Nanobody design against the chaperone modulator CbpM

The surface of CbpM that this nanobody covers combines a loop near the N-terminus with two helical stretches, one carrying histidine and small hydrophobic side chains, the other rich in alanine and arginine. The target comes from Pseudomonadota. Every structure and effect described here comes from computational prediction, and none is measured.

Target sequence: MNESIDEPHAYRAEAHYEVTIEHVCLACGTDEQTIEVLVHEGVLDVAGHRPQDWRFDAAALARARRAVRLMRELHVNAAGVALALDLMDE

Starting nanobody: EVQLVESGGGLVQAGGSLRLSCAASGSISDSLLLRWYRQAPGKQRELVASIFFDDSTNYVDSVKGRFTISRDNAENTLYLQMNSLKPEDTAVYYCWDEPEDDDGSAYWGQGTQVTVSS

Numbering is sequential along each chain, with no antibody scheme applied. At the start, the binder's CDR1 and CDR2 reach the target's Glu18, CDR2 also meets His23 and Leu26, and CDR1 and CDR3 lie against the helix running through Ala58, Ala62 and Arg65. Each candidate makes substitutions in the binder and is compared with the baseline, the best design up to that point.

Relative to the starting design, E98L in CDR3 seems to strongly favor complex formation in the model. Glu98 rests against the target's Ala62, whereas Leu98 meets Ala58 in a shifted pose. A hydrocarbon side chain probably suits this alanine-rich patch better than a carboxylate. Elsewhere, the binder's Asp102 reaches target Arg69, while Leu32, Leu33 and Trp108 give up some contact. This candidate becomes the baseline.

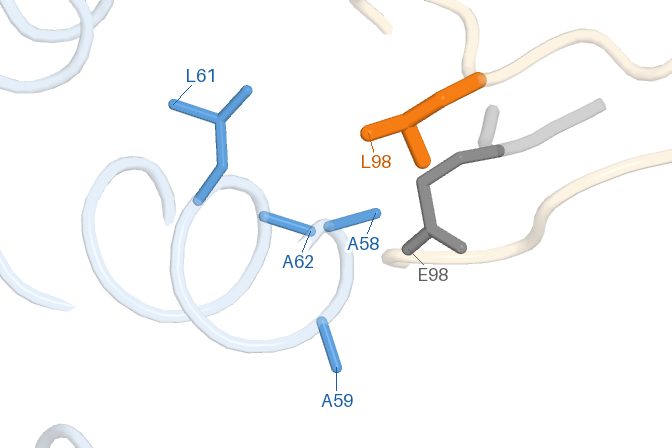
E98L beside target Ala58, Ala59, Leu61 and Ala62, with the old side chain gray, the new one orange and target residues blue. Dashes in these pictures mark polar contacts in a single prediction; the discussion ignores those that don't recur across predictions.

The F53I change in CDR2 helps predicted binding and is carried forward. Phe53 lies against the target's Leu26 and Ala27, while Ile53 only grazes Leu26. The smaller side chain may let its neighbors settle, since the binder's Leu32 now reaches target Ala27, Asp54 reaches Leu26, and Leu98 reaches Ala62.

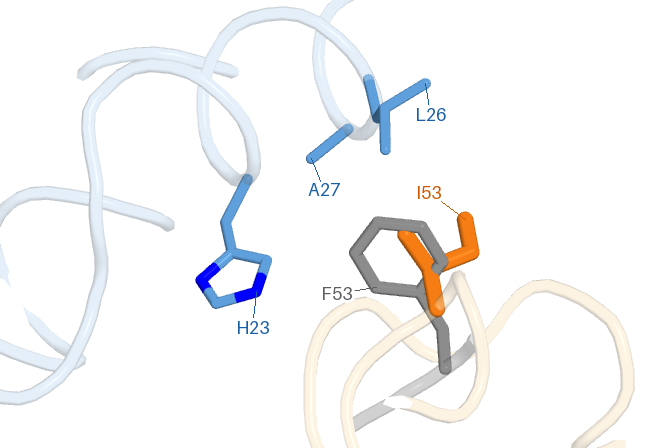
F53I with target His23, Leu26 and Ala27.

Under E100T in CDR3, predicted binding is essentially unaffected, and the baseline stays. Glu100 forms a salt bridge with the target's Arg65 and a backbone hydrogen bond to Arg69. Thr100 has a backbone hydrogen bond to Arg65 instead, so the salt bridge appears dispensable here.

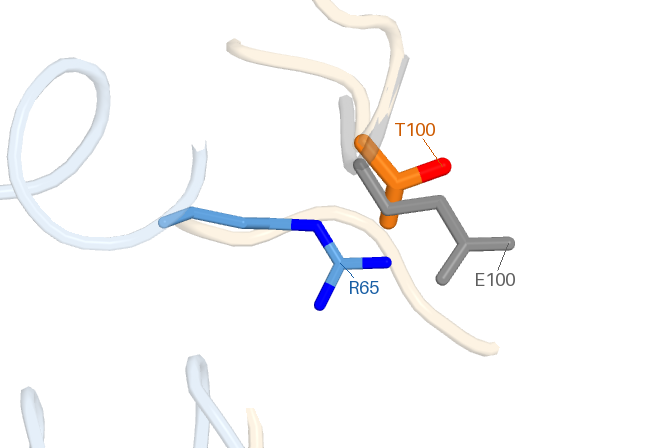
E100T with target Arg65.

Versus the baseline, L32F+L33M in CDR1 is predicted to bind far worse. Phe32 keeps the leucine's contacts with target Ala27, Leu61 and Arg65, and Met33 sits against Val19 and Ala58, which Leu33 only skims. The binder's Ile53 gains target Leu26, but Leu98 loses Ala62. The extra bulk may crowd the interface, though neither substitution can be singled out.

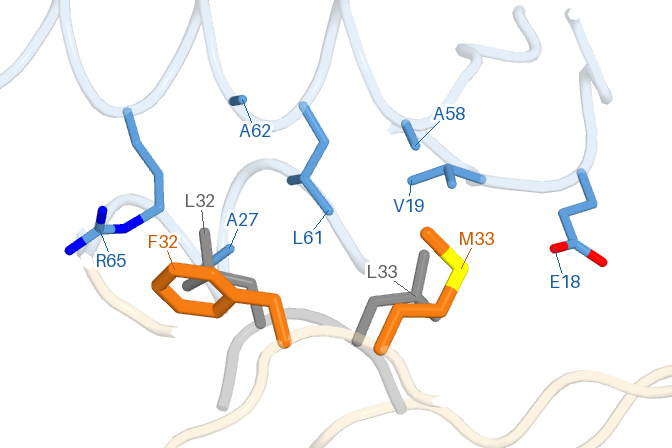
L32F+L33M with target Glu18, Val19, Ala27, Ala58, Leu61, Ala62 and Arg65.

R35P in CDR1 seems to strongly disfavor the modelled complex. Arg35 forms a salt bridge with the target's Glu18, and with proline the nanobody cannot be placed reliably. Proline removes the charge and may also distort the backbone.

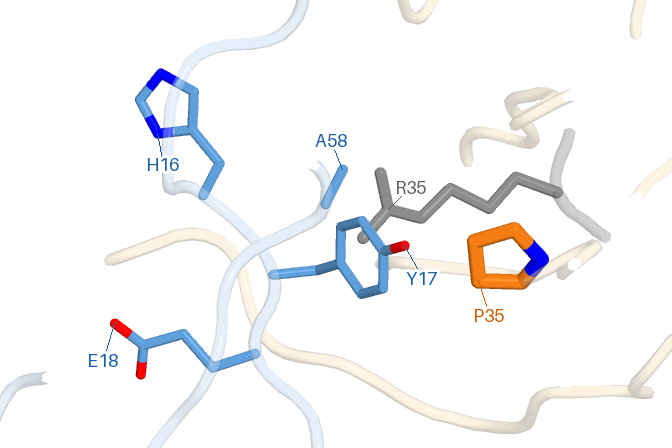
R35P with target His16, Tyr17, Glu18 and Ala58.

The L33D+D102Y change badly hurts predicted binding. In CDR1, Leu33 lightly touches target Glu18, Val19, Ala58 and Leu61, while in CDR3 Asp102 pairs with Arg69. The candidate docks differently, with Asp33 hydrogen-bonding to target Tyr17 and Tyr102 lying over Glu14, Ala58, Ala59 and Ala62. An acid near Glu18 and hydrophobic side chains is a plausible problem, but the two effects are not separated.

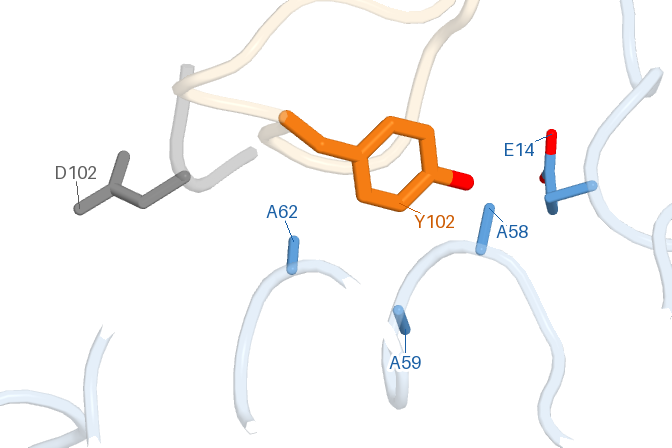
D102Y with target Glu14, Ala58, Ala59 and Ala62, the old binder laid onto the new pose.

Under S56F in CDR2, predicted binding is much worse. Ser56 hydrogen-bonds to the target's His23, whereas phenylalanine only leans on it. The binder's Leu98 gains target Ala58, and Leu32 loses Ala27. A large ring is apparently a poor exchange for a small polar partner of the histidine.

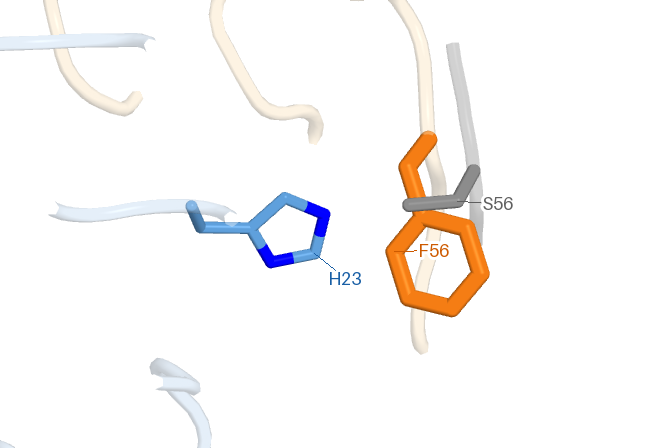
S56F with target His23.

Versus the baseline, D102T in CDR3 is expected to bind about equally well and is not kept. The salt bridge from Asp102 to the target's Arg69 gives way to a faint contact with Ala62. That ion pair seems to add little, perhaps because it is exposed to water.

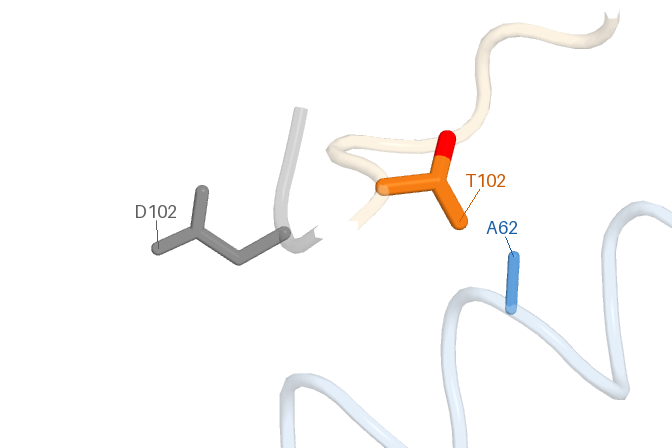
D102T with target Ala62, the old binder laid onto the new pose.

R35L in CDR1 seems to strongly disfavor complex formation in the prediction. The salt bridge to the target's Glu18 disappears, and the nanobody takes another pose in which Leu35 just brushes His23. Leucine lacks proline's backbone constraints, so the two results together point to the arginine side chain as an anchor.

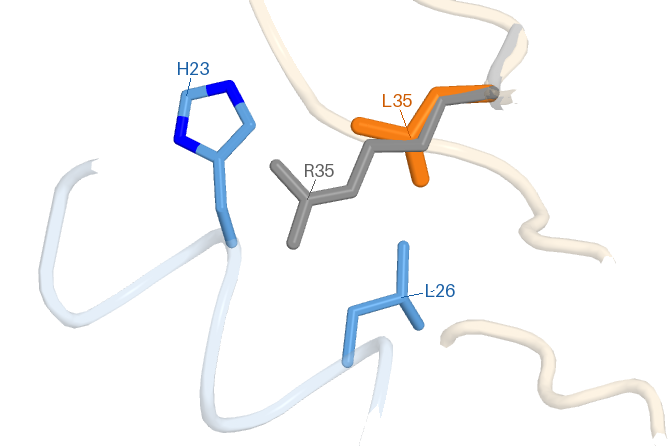
R35L with target His23 and Leu26, the old binder laid onto the new pose.

The F52T change in CDR2 greatly hurts predicted binding. Phe52 covers the target's Glu18, Val19 and His23, and with threonine no dependable pose emerges. The short side chain presumably cannot span the surface that the ring does.

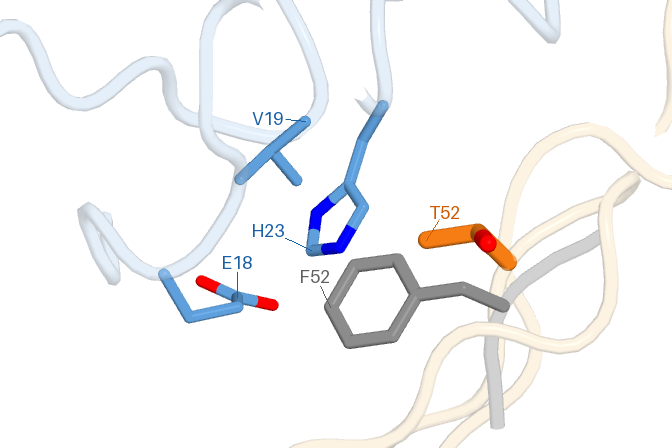
F52T with target Glu18, Val19 and His23.

Under S50N in CDR2, modelled binding is far worse. Ser50 hydrogen-bonds to the target's Glu18, which Asn50 hardly contacts, and the binder's Glu100 gains packing against Arg65. Asparagine can also donate hydrogen bonds, so size and geometry probably matter as much as polarity here.

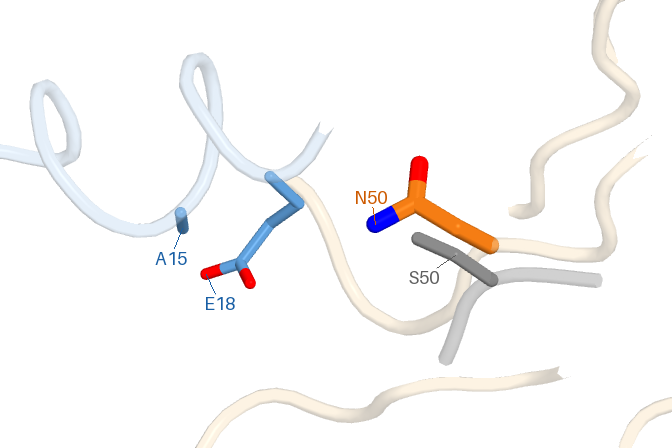
S50N with target Ala15 and Glu18.

Versus the baseline, L98Y+A106S in CDR3 is predicted to bind much worse. Like Leu98, Tyr98 contacts the target's Leu61 and Ala62, and it adds a hydrogen bond to Arg65, but the binder's Leu32 loses Leu61. Position 106 has no lasting target contact in either form. Crowding by tyrosine is a reasonable guess, although an indirect effect of the serine remains possible.

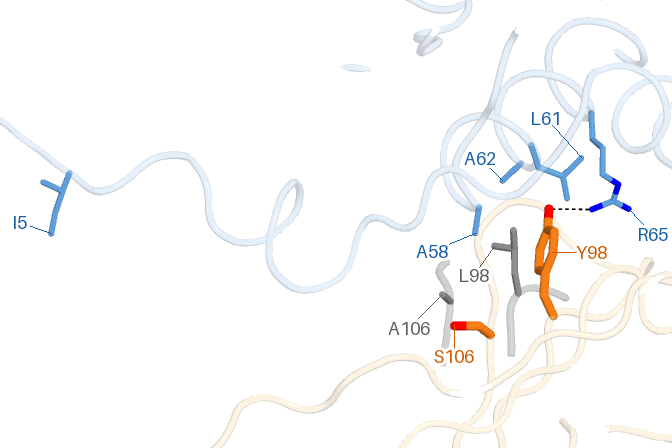
L98Y+A106S with target Ile5, Ala58, Leu61, Ala62 and Arg65.

L98E, which restores the original CDR3 residue, seems to strongly disfavor the computed complex. Packing against the target's Leu61 and Ala62 is replaced by a hydrogen bond to the Ala62 backbone, and the pose shifts. This supports the reading that the patch prefers an aliphatic side chain.

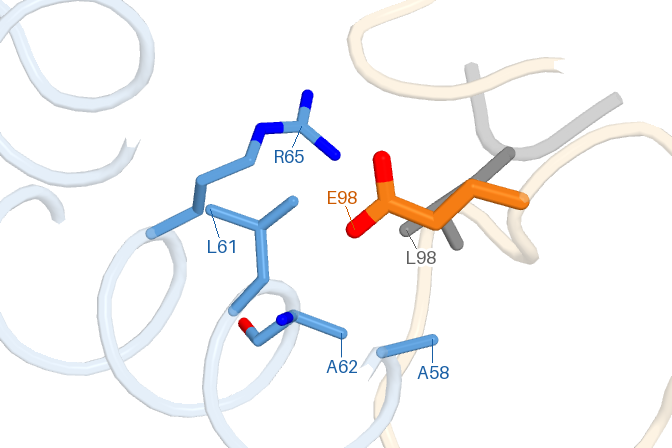
L98E with target Ala58, Leu61, Ala62 and Arg65.

The E100D+G104E change in CDR3 helps predicted binding and becomes the baseline. Glu100 has a salt bridge only to the target's Arg65, whereas Asp100 pairs with both Arg65 and Arg69. Gly104 scarcely reaches target Ala62, but Glu104 lies against it and forms salt bridges with Arg63 and Arg66. The binder's Leu98 gains target Ala58, and Leu32 loses Ala27. Broader charge pairing along the helix likely explains the gain, which belongs to the two substitutions jointly.

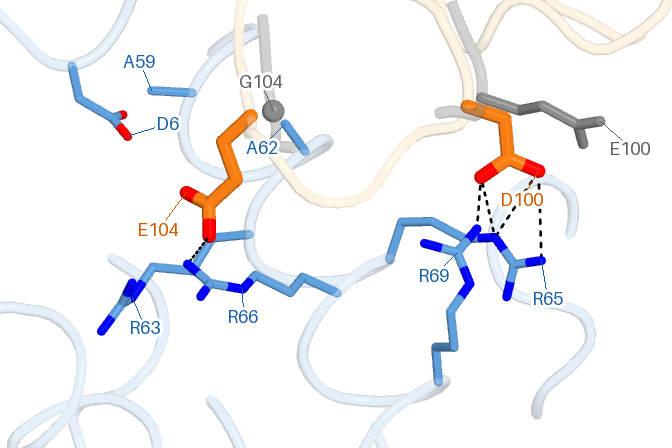
E100D+G104E with target Asp6, Ala59, Ala62, Arg63, Arg65, Arg66 and Arg69.

Under L32A+Y107F, predicted binding is worse. In CDR1, Ala32 retains the target's Leu61 and Arg65 but loses Ala62, and in CDR3, Phe107 does not hold the contact that Tyr107 makes with Asn2. The binder's Asp30 gains a backbone hydrogen bond to target Arg65. Lost packing at either position could account for the decline.

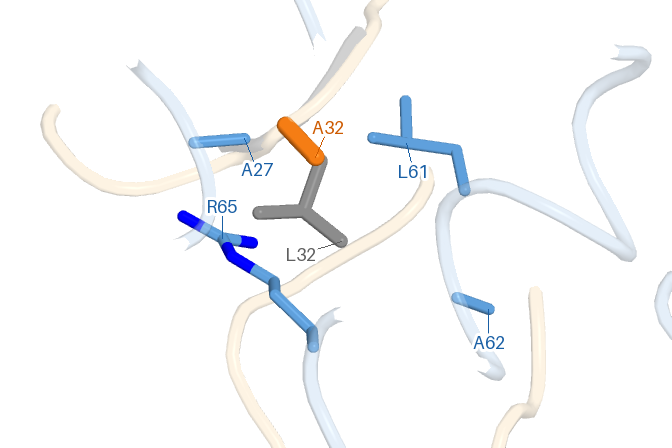
L32A with target Ala27, Leu61, Ala62 and Arg65.

Versus the baseline, L34M in CDR1 is expected to bind about as well and is not adopted. Neither side chain touches the target consistently, which fits a conservative exchange making little difference.

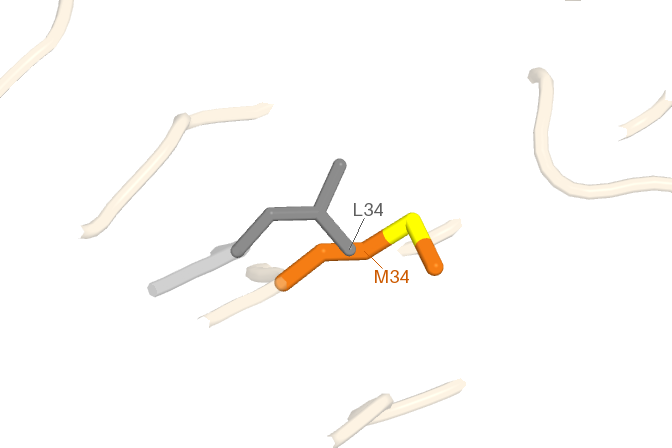
L34M, with no target residue close enough to be drawn.

L32F+S105Y seems to strongly disfavor complex formation in the model. In CDR1, Phe32 keeps target Leu61 and Arg65 and trades Ala62 for Ala27. In CDR3, Tyr105 meets target His9, where Ser105 only skirts Ser4 and Ile5. The pose shifts, and the binder's Leu33 loses Leu61. Both candidates containing Phe32 fare poorly, which casts suspicion on its bulk, but it is never tested alone.

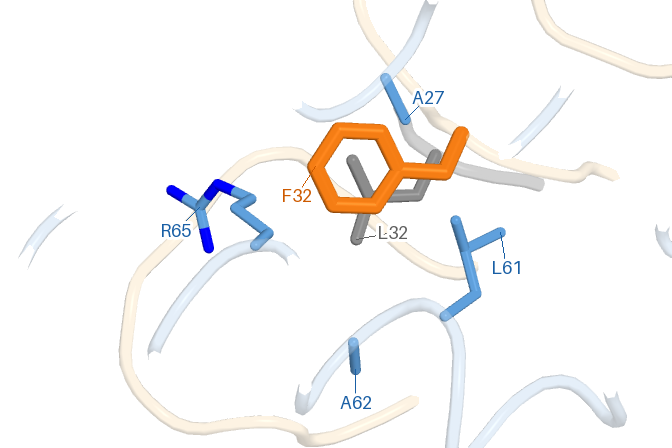
L32F with target Ala27, Leu61, Ala62 and Arg65.

The S105M change in CDR3 is roughly neutral for predicted binding, and the baseline stays. Met105 rests on the target's Glu3, replacing the serine's glancing contacts with Ser4 and Ile5. This contact with the N-terminal loop appears to offer little.

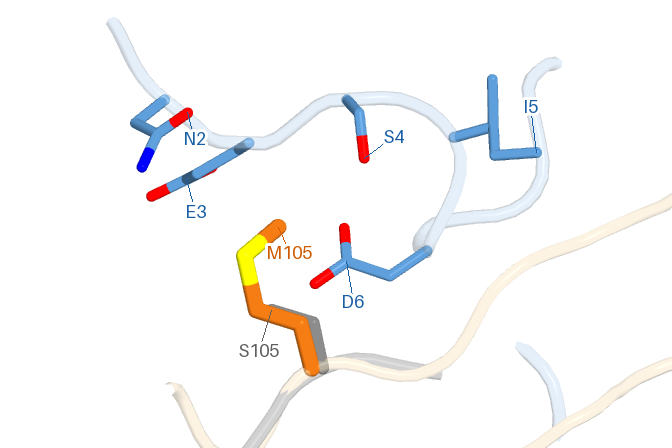
S105M with target Asn2, Glu3, Ser4, Ile5 and Asp6.

The best design overall carries F53I+E98L+E100D+G104E. It is predicted to bind far better than the starting nanobody, and its interface is modelled with confidence.

Final nanobody: EVQLVESGGGLVQAGGSLRLSCAASGSISDSLLLRWYRQAPGKQRELVASIFIDDSTNYVDSVKGRFTISRDNAENTLYLQMNSLKPEDTAVYYCWDLPDDDDESAYWGQGTQVTVSS

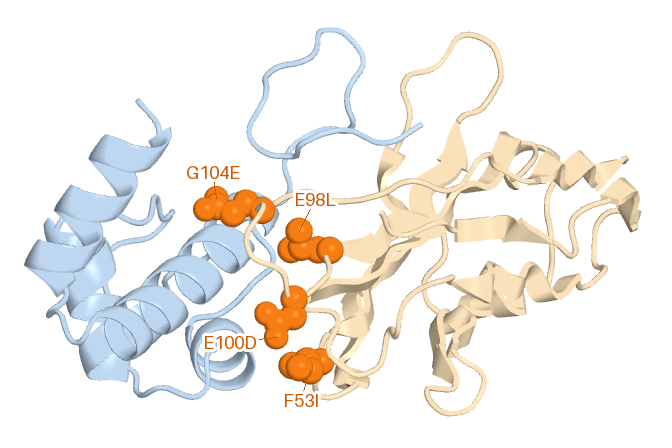
The whole final complex, with the target pale blue, the binder pale orange and side chains that differ from the start shown as orange spheres.

Around the target's Glu18 and His23, the predictions favor keeping the binder's Arg35 for its charge, Ser50 and Ser56 as small hydrogen-bonding partners, and Phe52 for its broad ring. Every replacement tried at these positions is predicted to be very costly. At position 53, near target Leu26, isoleucine is preferred to phenylalanine.

On the target's Ala58, Leu61 and Ala62, the predictions favor medium aliphatic side chains, most clearly leucine over glutamate at binder position 98. Aromatics at 32 or 98, alanine at 32, and methionine or aspartate at 33 appear only in unfavorable pairs, so the advice to avoid them is less certain.

For the target's Arg63, Arg65, Arg66 and Arg69, the predictions favor an acidic CDR3 with Asp100 and Glu104 together, although the earlier baseline tolerates threonine at either 100 or 102. Methionine at binder position 34 or 105 brings no clear predicted benefit.